The target is an archaeal transcriptional regulator of the Lrp/AsnC family, or possibly one domain of it. Its binding site combines a helical surface with the neighbouring edge of a β-sheet, and the binder is a nanobody of 118 residues.

Target sequence: MYEAYLQRREAGSTAIGFVLIGTHPTKEKEVYHALLAIKEVVELYPLFGEYDLIAKVEASDYDTIGEIVVSKIRAIEGVRATKTLARMAF

Starting nanobody sequence: ELQLVESGGGLVQAGGSLTVSCAASGFTSGRIDDGWSRQAPGKERELVAYISSSGEKDYEDTVKGRFTISRDNAKNTLYLQMNSLKPEDTAMYYCARVIQGWPLRMYWGQGTQVTVSG

The two are predicted to dock like this:
Amino acid sequence: MYEAYLQRREAGSTAIGFVLIGTHPTKEKEVYHALLAIKEVVELYPLFGEYDLIAKVEASDYDTIGEIVVSKIRAIEGVRATKTLARMAF
Amino acid sequence: ELQLVESGGGLVQAGGSLTVSCAASGFTSGRIDDGWSRQAPGKERELVAYISSSGEKDYEDTVKGRFTISRDNAKNTLYLQMNSLKPEDTAMYYCARVIQGWPLRMYWGQGTQVTVSG
């Protein structure tokens, strides 16, 4: 899996990151709507617990994923915290 | 697989009207939210209109009162009626569909160009 992921990335495949998103209470809908405007967000996983969502983010490379998190996701009113899991491997 | 295809874009003079459409095809199960986003050159993509699975509608402030989102479930088609168009409405318009579930899956069309001159 990890090696196939790296080969796909090197052949021009999309880089993938998973972003944990914590929202302020009562802001979940507003954050959800704002995420719909971010084309790189392709899947959302609603959660219970410390974080409210996992977003699957696809972009050209990991630097771009980092920019999306900082400039777009964290900028959403109602986002309390984020944690990016792009660097996790087996 | 769900596919979304926008159509109806074109050139229109300021003050004019235009309707863009989004035809959805492919297998869909679950509740659906839909929206329209736009991206002007050099600008970030922004959500301009949204319709929930229950039919609740929401609009970005600068288009409120001028744009109307609607959905024809029998035809599996989403619409955006744009009235009183301004040059600043010039953008590529993308439809989006969210199929609810775990995960929620987001789908985007390839866009249709709307150009407002004048």

Residues are numbered sequentially along each chain, without an antibody numbering scheme. Every structure and binding outcome here is a model prediction, not an experimental finding.

The helical part of the target site presents Lys29, Tyr32, His33, Leu36 and Ala37, and the strand runs from Val42 to Pro46. The nanobody's CDR3 loop lies along that strand, while residues from all three CDRs and the framework meet the helix. Each candidate carries one edit to the parent sequence, meaning the best design so far.

We begin with Val98Met in the binder's CDR3, where valine rests against target Leu36. The variant's predicted affinity probably sinks below that of the parent sequence. No reliable bound structure emerges, so we can only infer a reason: a flexible methionine may lose more freedom on binding than its contacts repay.

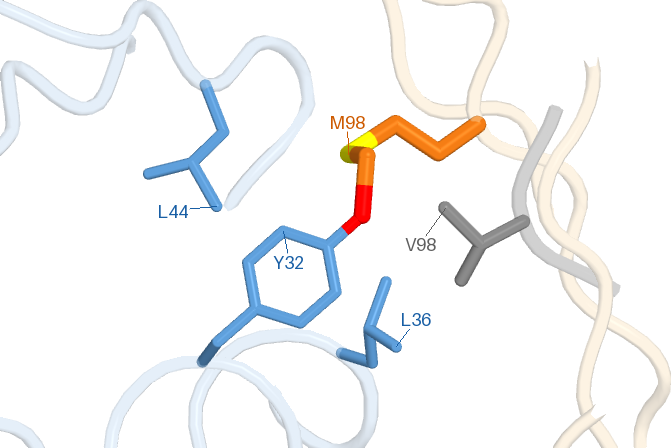
Val98Met, with the old side chain in gray, the new one in orange, and target Tyr32, Leu36 and Leu44 in blue. Each close-up shows one of several predicted models, with close polar atoms joined by dashes; the discussion ignores those that don't recur across predictions.

Tyr50Ser changes a CDR2 residue whose ring lies against target Tyr32, His33 and Leu36. As I read the prediction, this is a loss for binding. The model cannot place the candidate with confidence. Serine keeps a hydroxyl but is presumably too short to cover the helix as the ring does.

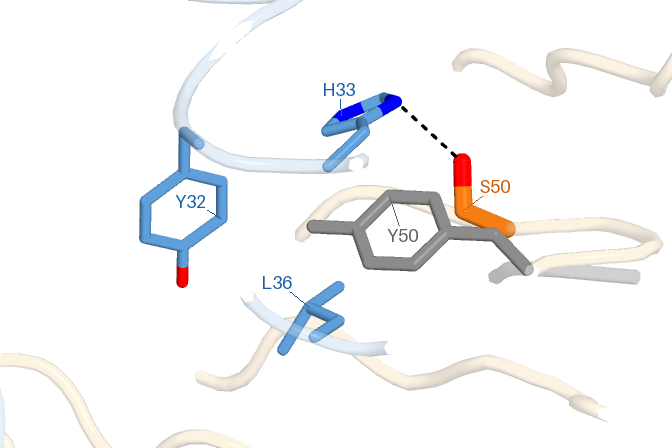
Tyr50Ser beside target Tyr32, His33 and Leu36.

Pro103Lys replaces a CDR3 proline that sits against Glu43 and Tyr45 on the target strand. The predicted outcome is a loss of binding, with no dependable pose. Lysine could in principle pair with Glu43, but any such attraction seems not to make up for the proline ring, which restrains the backbone as well as touching the target.

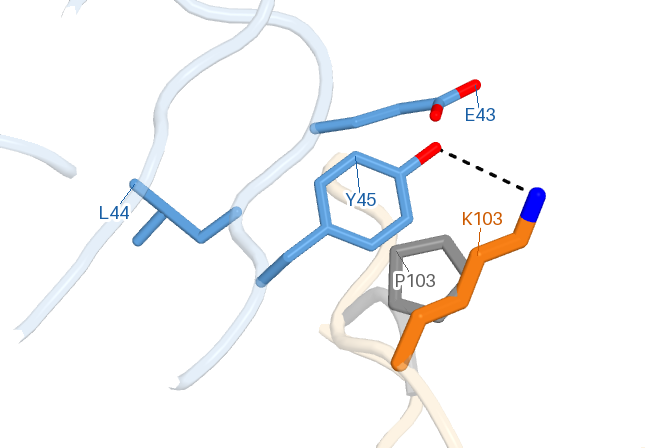
Pro103Lys with target Glu43, Leu44 and Tyr45.

Tyr50His puts a different aromatic ring where the binder's tyrosine meets target Tyr32, His33 and Leu36. Computed against the parent sequence, the result is negative for binding. The new contacts are uncertain, but aromatic character alone appears insufficient, perhaps because histidine is smaller and more polar.

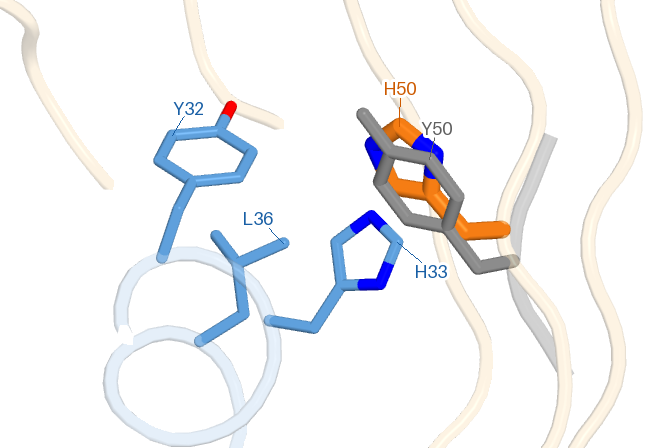
Tyr50His facing target Tyr32, His33 and Leu36.

Pro103Phe brings a large hydrophobic side chain to the proline's place beside target Glu43 and Tyr45. This candidate's modelled affinity probably falls below that of the parent sequence, and its placement is unresolved. Phenylalanine can stack with tyrosine, but that may be of little use if the loop no longer holds its shape.

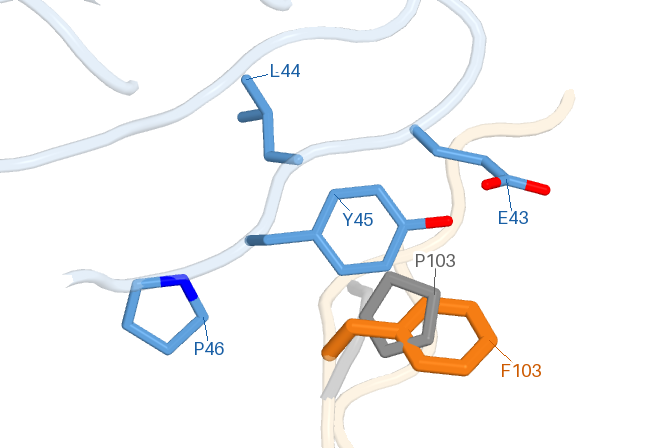
Pro103Phe along target Glu43, Leu44, Tyr45 and Pro46.

Asp58Ser alters a CDR2 aspartate that only grazes target His33. I read the computed result as a loss for binding. There is no trustworthy pose, and so faint a contact does not explain the outcome. One possibility is that the negative charge complements the target's Lys29.

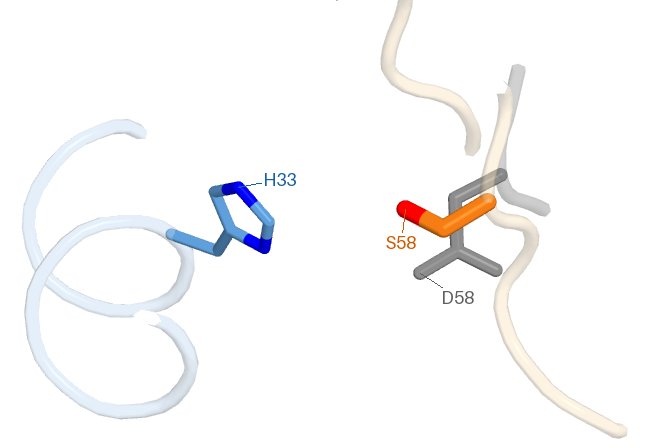
Asp58Ser near target His33.

Asp33Met changes the binder's CDR1, where aspartate forms a hydrogen bond with target Tyr32. The predicted outcome is a large loss of binding, and the model finds no convincing complex. A carboxylate is a good acceptor for a tyrosine hydroxyl and methionine is a poor one, so the edit probably removes a useful polar contact while adding bulk.

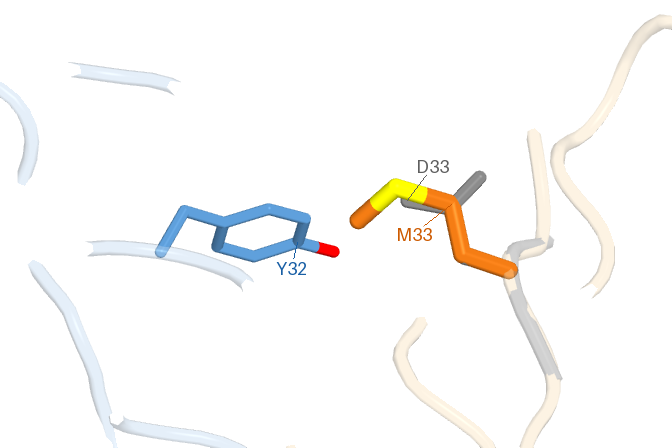
Asp33Met near target Tyr32, with the variant laid onto the earlier design's pose.

Met106Ile edits a CDR3 residue that nestles among target Leu36, Val41 and Leu44 and shares a backbone hydrogen bond with Val42. The computed comparison is positive for binding, and this candidate becomes the parent sequence. Isoleucine keeps those contacts and also packs against Val42, while binder Tyr50 gains a hydrogen bond to target Tyr32. Side chains that branch at the β-carbon, as isoleucine does, favor an extended backbone, which may suit a residue paired with a strand.

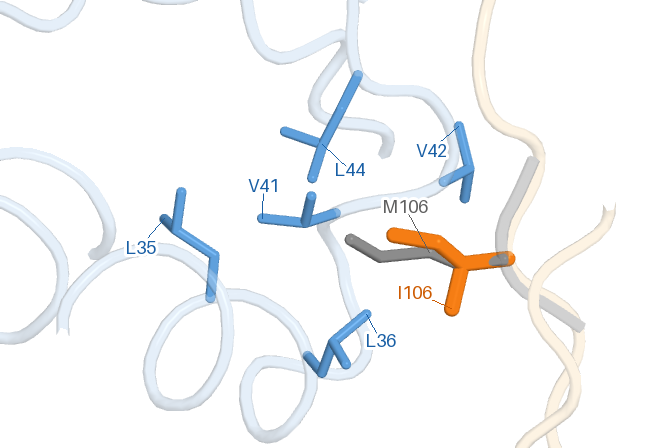
Met106Ile among target Leu35, Leu36, Val41, Val42 and Leu44.

Val98Tyr exchanges the binder's small valine, in contact with target Leu36, for a ring tipped with a hydroxyl. The variant's predicted affinity probably rises above that of the parent sequence, so the edit is carried forward with Ile106. Tyrosine lies against Leu36 and hydrogen-bonds to its backbone, a combination that plausibly explains the gain.

The surroundings shift too. Binder Glu44 now packs against target Lys72, binder Leu104 trades its packing against target Leu44 for Tyr32, and binder Tyr50 gives up both its packing and its hydrogen bond with Tyr32.

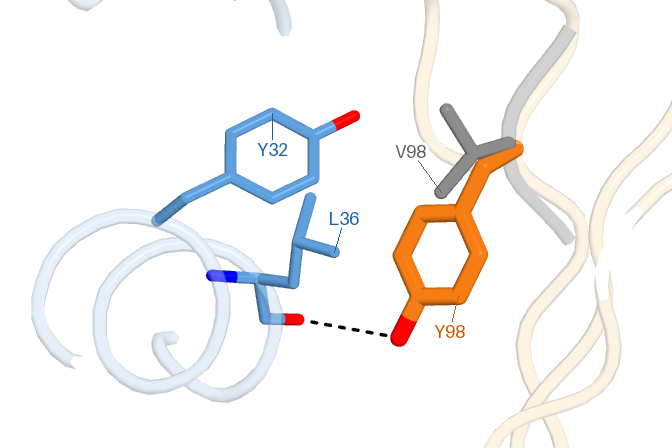
Val98Tyr beside target Tyr32 and Leu36.

Tyr50Arg replaces a binder tyrosine that, in the current parent sequence, leans on target Leu36. To my eye, the prediction is a loss for binding. Arginine only brushes target His33, binder Leu47 and Asp58 stop packing against that histidine, and Asp58 loses the salt bridge it has by now formed with target Lys29. Together with serine and histidine, this suggests that the helix prefers a broad, mostly nonpolar ring here.

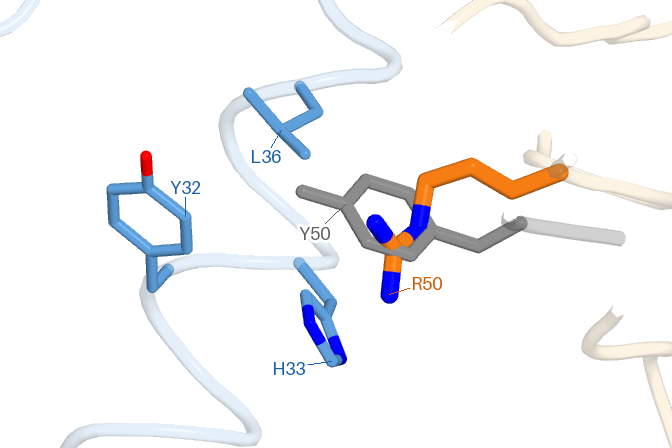
Tyr50Arg with target Tyr32, His33 and Leu36.

Pro103Val swaps the proline against target Glu43 and Tyr45 for a hydrophobic residue of similar size. The modelled outcome is a large loss of binding, without a credible bound arrangement. Since size and polarity change little, proline's particular shape and backbone restraint are the likelier missing ingredients.

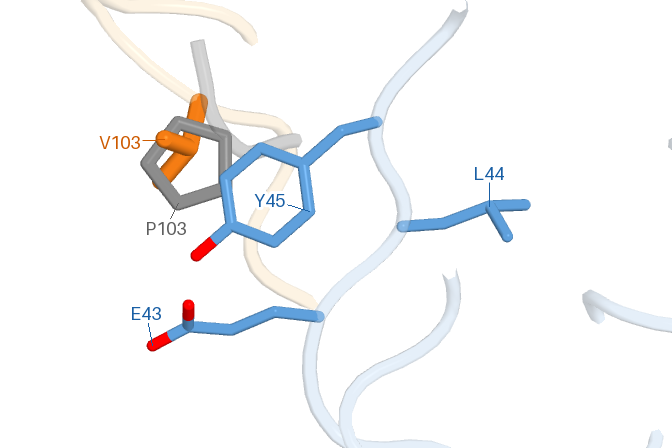
Pro103Val next to target Glu43, Leu44 and Tyr45.

Tyr98Phe removes just the hydroxyl from the binder tyrosine that touches target Leu36 and bonds to its backbone. Computed against the parent sequence, the result is strongly negative for binding. The pose is too uncertain to inspect, but so small an edit points to the hydroxyl, probably through its hydrogen bond, as important in this parent sequence.

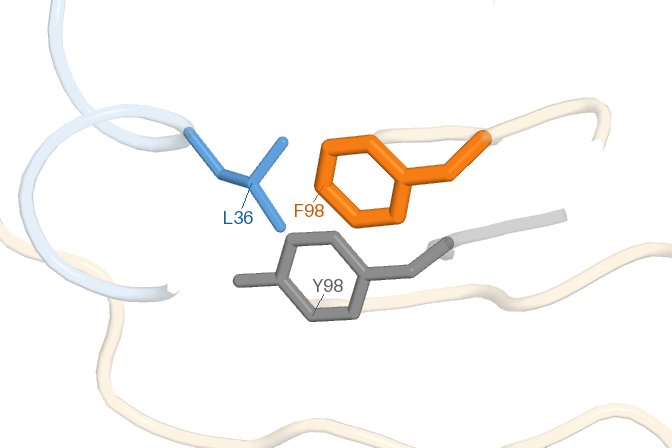
Tyr98Phe beside target Leu36.

Ile106Lys introduces a charge where the binder's isoleucine currently contacts target Leu36 and Val41 and pairs with the backbone of Val42. Predicted affinity probably drops far below that of the parent sequence, and no reliable complex results. Lysine would likely have to shed water to enter this hydrophobic patch, a cost that methionine and isoleucine largely avoid.

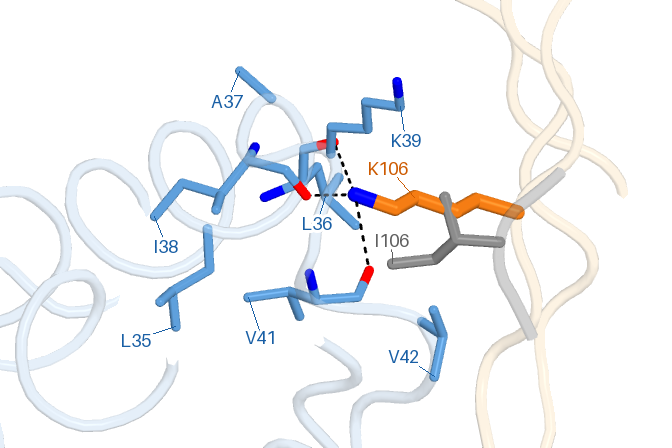
Ile106Lys amid target residues including Leu36, Lys39, Val41 and Val42.

Tyr98Ile puts a branched aliphatic side chain in place of the ring that covers target Leu36 and hydrogen-bonds to its backbone. I take the prediction as a large loss for binding. Isoleucine still touches Leu36 but cannot make the bond. Binder Leu104 regains its packing against target Leu44, while binder Glu44 and Ile106 lose theirs against target Lys72 and Val41, respectively. Merely touching Leu36 seems not to be enough.

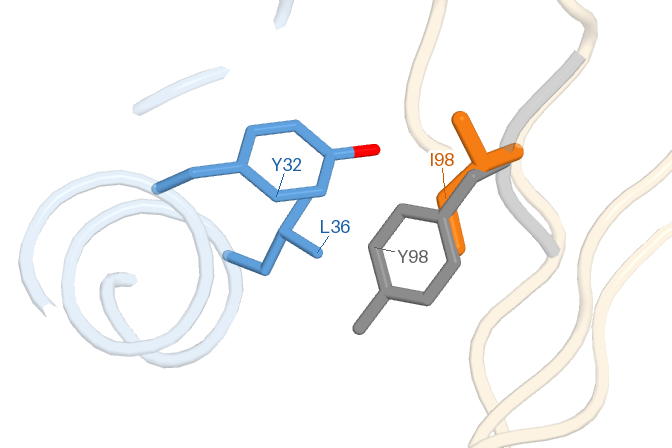
Tyr98Ile with target Tyr32 and Leu36.

Leu104Ile moves the branch point of a CDR3 residue that rests on target Tyr32 and shares a backbone hydrogen bond with Leu44. The predicted outcome is a large gain in binding, and Ile104 joins Tyr98 and Ile106 in the parent sequence. Isoleucine keeps both interactions and also reaches target Pro46. As at position 106, β-branching may steady the strand pairing while improving the fit. Binder Tyr98 loses its hydrogen bond to the Leu36 backbone, so that bond is apparently not required in every context.

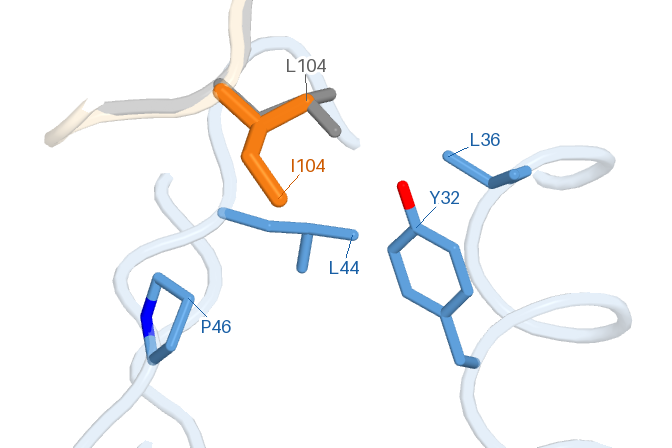
Leu104Ile among target Tyr32, Leu36, Leu44 and Pro46.

Pro103Ala leaves only a methyl group where proline meets target Glu43 and Tyr45. The computed comparison with the parent sequence is strongly negative for binding. Alanine retains contact with Tyr45 but not Glu43. Binder Trp102 also loses its packing against Tyr45, although Ile104 picks up target Leu44. Changes on both sides of the edit fit the idea that proline positions its neighbours.

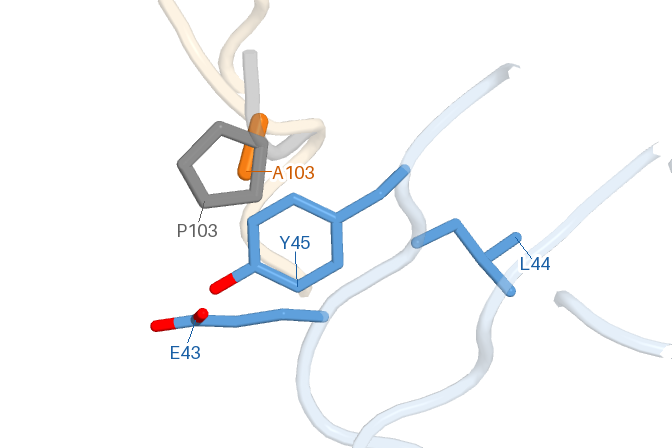
Pro103Ala along target Glu43, Leu44 and Tyr45.

Tyr98Ile is now tried alongside Ile104, where the tyrosine contacts target Leu36 without a hydrogen bond. The variant's expected affinity probably sinks below that of the parent sequence. Isoleucine still meets Leu36, and binder Tyr50 and Gln100 gain hydrogen bonds to target Tyr32. However, binder Ile104 shifts its packing from target Tyr32 to Leu44, and binder Trp108 loses target Ala37. Tyrosine's size and shape may therefore help organize nearby packing, though these mixed changes do not settle the cause.

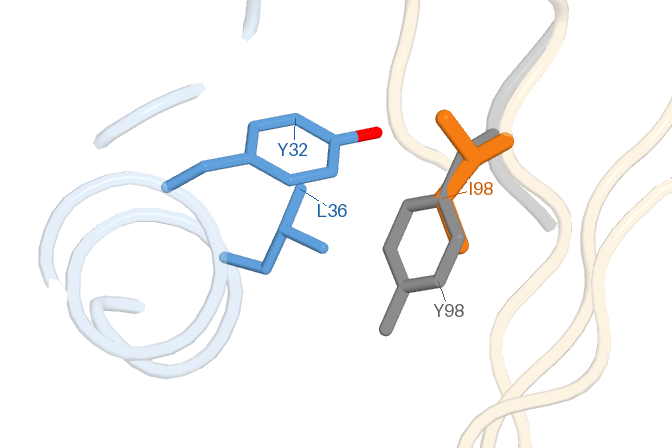
Tyr98Ile near target Tyr32 and Leu36.

Pro103Leu places a longer aliphatic side chain at the proline's contact with target Glu43 and Tyr45. The way I see it, this is a large predicted loss for binding. The model gives no dependable pose, and, as with the other replacements here, the likely trouble is the loss of proline's ring and the loop shape it supports.

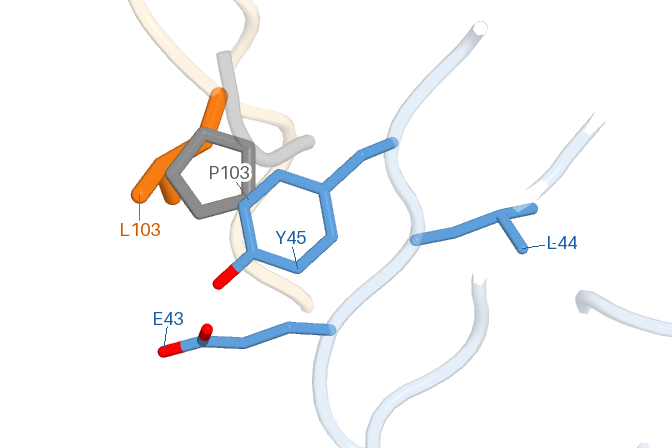
Pro103Leu beside target Glu43, Leu44 and Tyr45.

The best design overall combines Val98Tyr, Leu104Ile and Met106Ile. It is predicted to bind far better than the starting nanobody, and its interface is modelled with confidence.

Final sequence: ELQLVESGGGLVQAGGSLTVSCAASGFTSGRIDDGWSRQAPGKERELVAYISSSGEKDYEDTVKGRFTISRDNAKNTLYLQMNSLKPEDTAMYYCARYIQGWPIRIYWGQGTQVTVSG

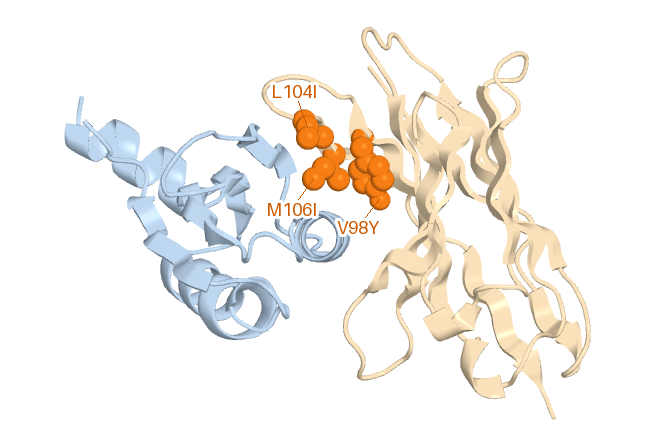
The whole final complex, with the target in pale blue, the binder in pale orange, and the Val98Tyr, Leu104Ile and Met106Ile side chains as orange spheres.

For this target, the predictions favor a CDR3 that pairs backbone to backbone with target Val42 and Leu44. Isoleucine is preferred over leucine at binder position 104, between target Tyr32 and Pro46, and over methionine at 106, in the hydrophobic patch around target Leu36 and Val41. Proline at 103 outperforms every replacement tried. Against the helix, the predictions favor tyrosine at binder positions 50 and 98, along with aspartate at 33 and 58, although each aspartate is tested by only one edit. In the final model, Asp58 forms a salt bridge with target Lys29, whereas Asp33 shows no direct contact.

Other binder residues complete the interface, but their preferences are untested. Trp102 covers target Tyr45 and Pro46, Arg105 pairs with target Glu43, and framework Glu44, Arg45, Leu47 and Trp108 meet target Lys72, Lys39, His33 and Ala37, respectively. The predictions argue against putting a positive charge at binder position 106, giving up the proline at 103, removing the acidic groups at 33 and 58, or replacing either contact tyrosine, even with phenylalanine in the case of Tyr98.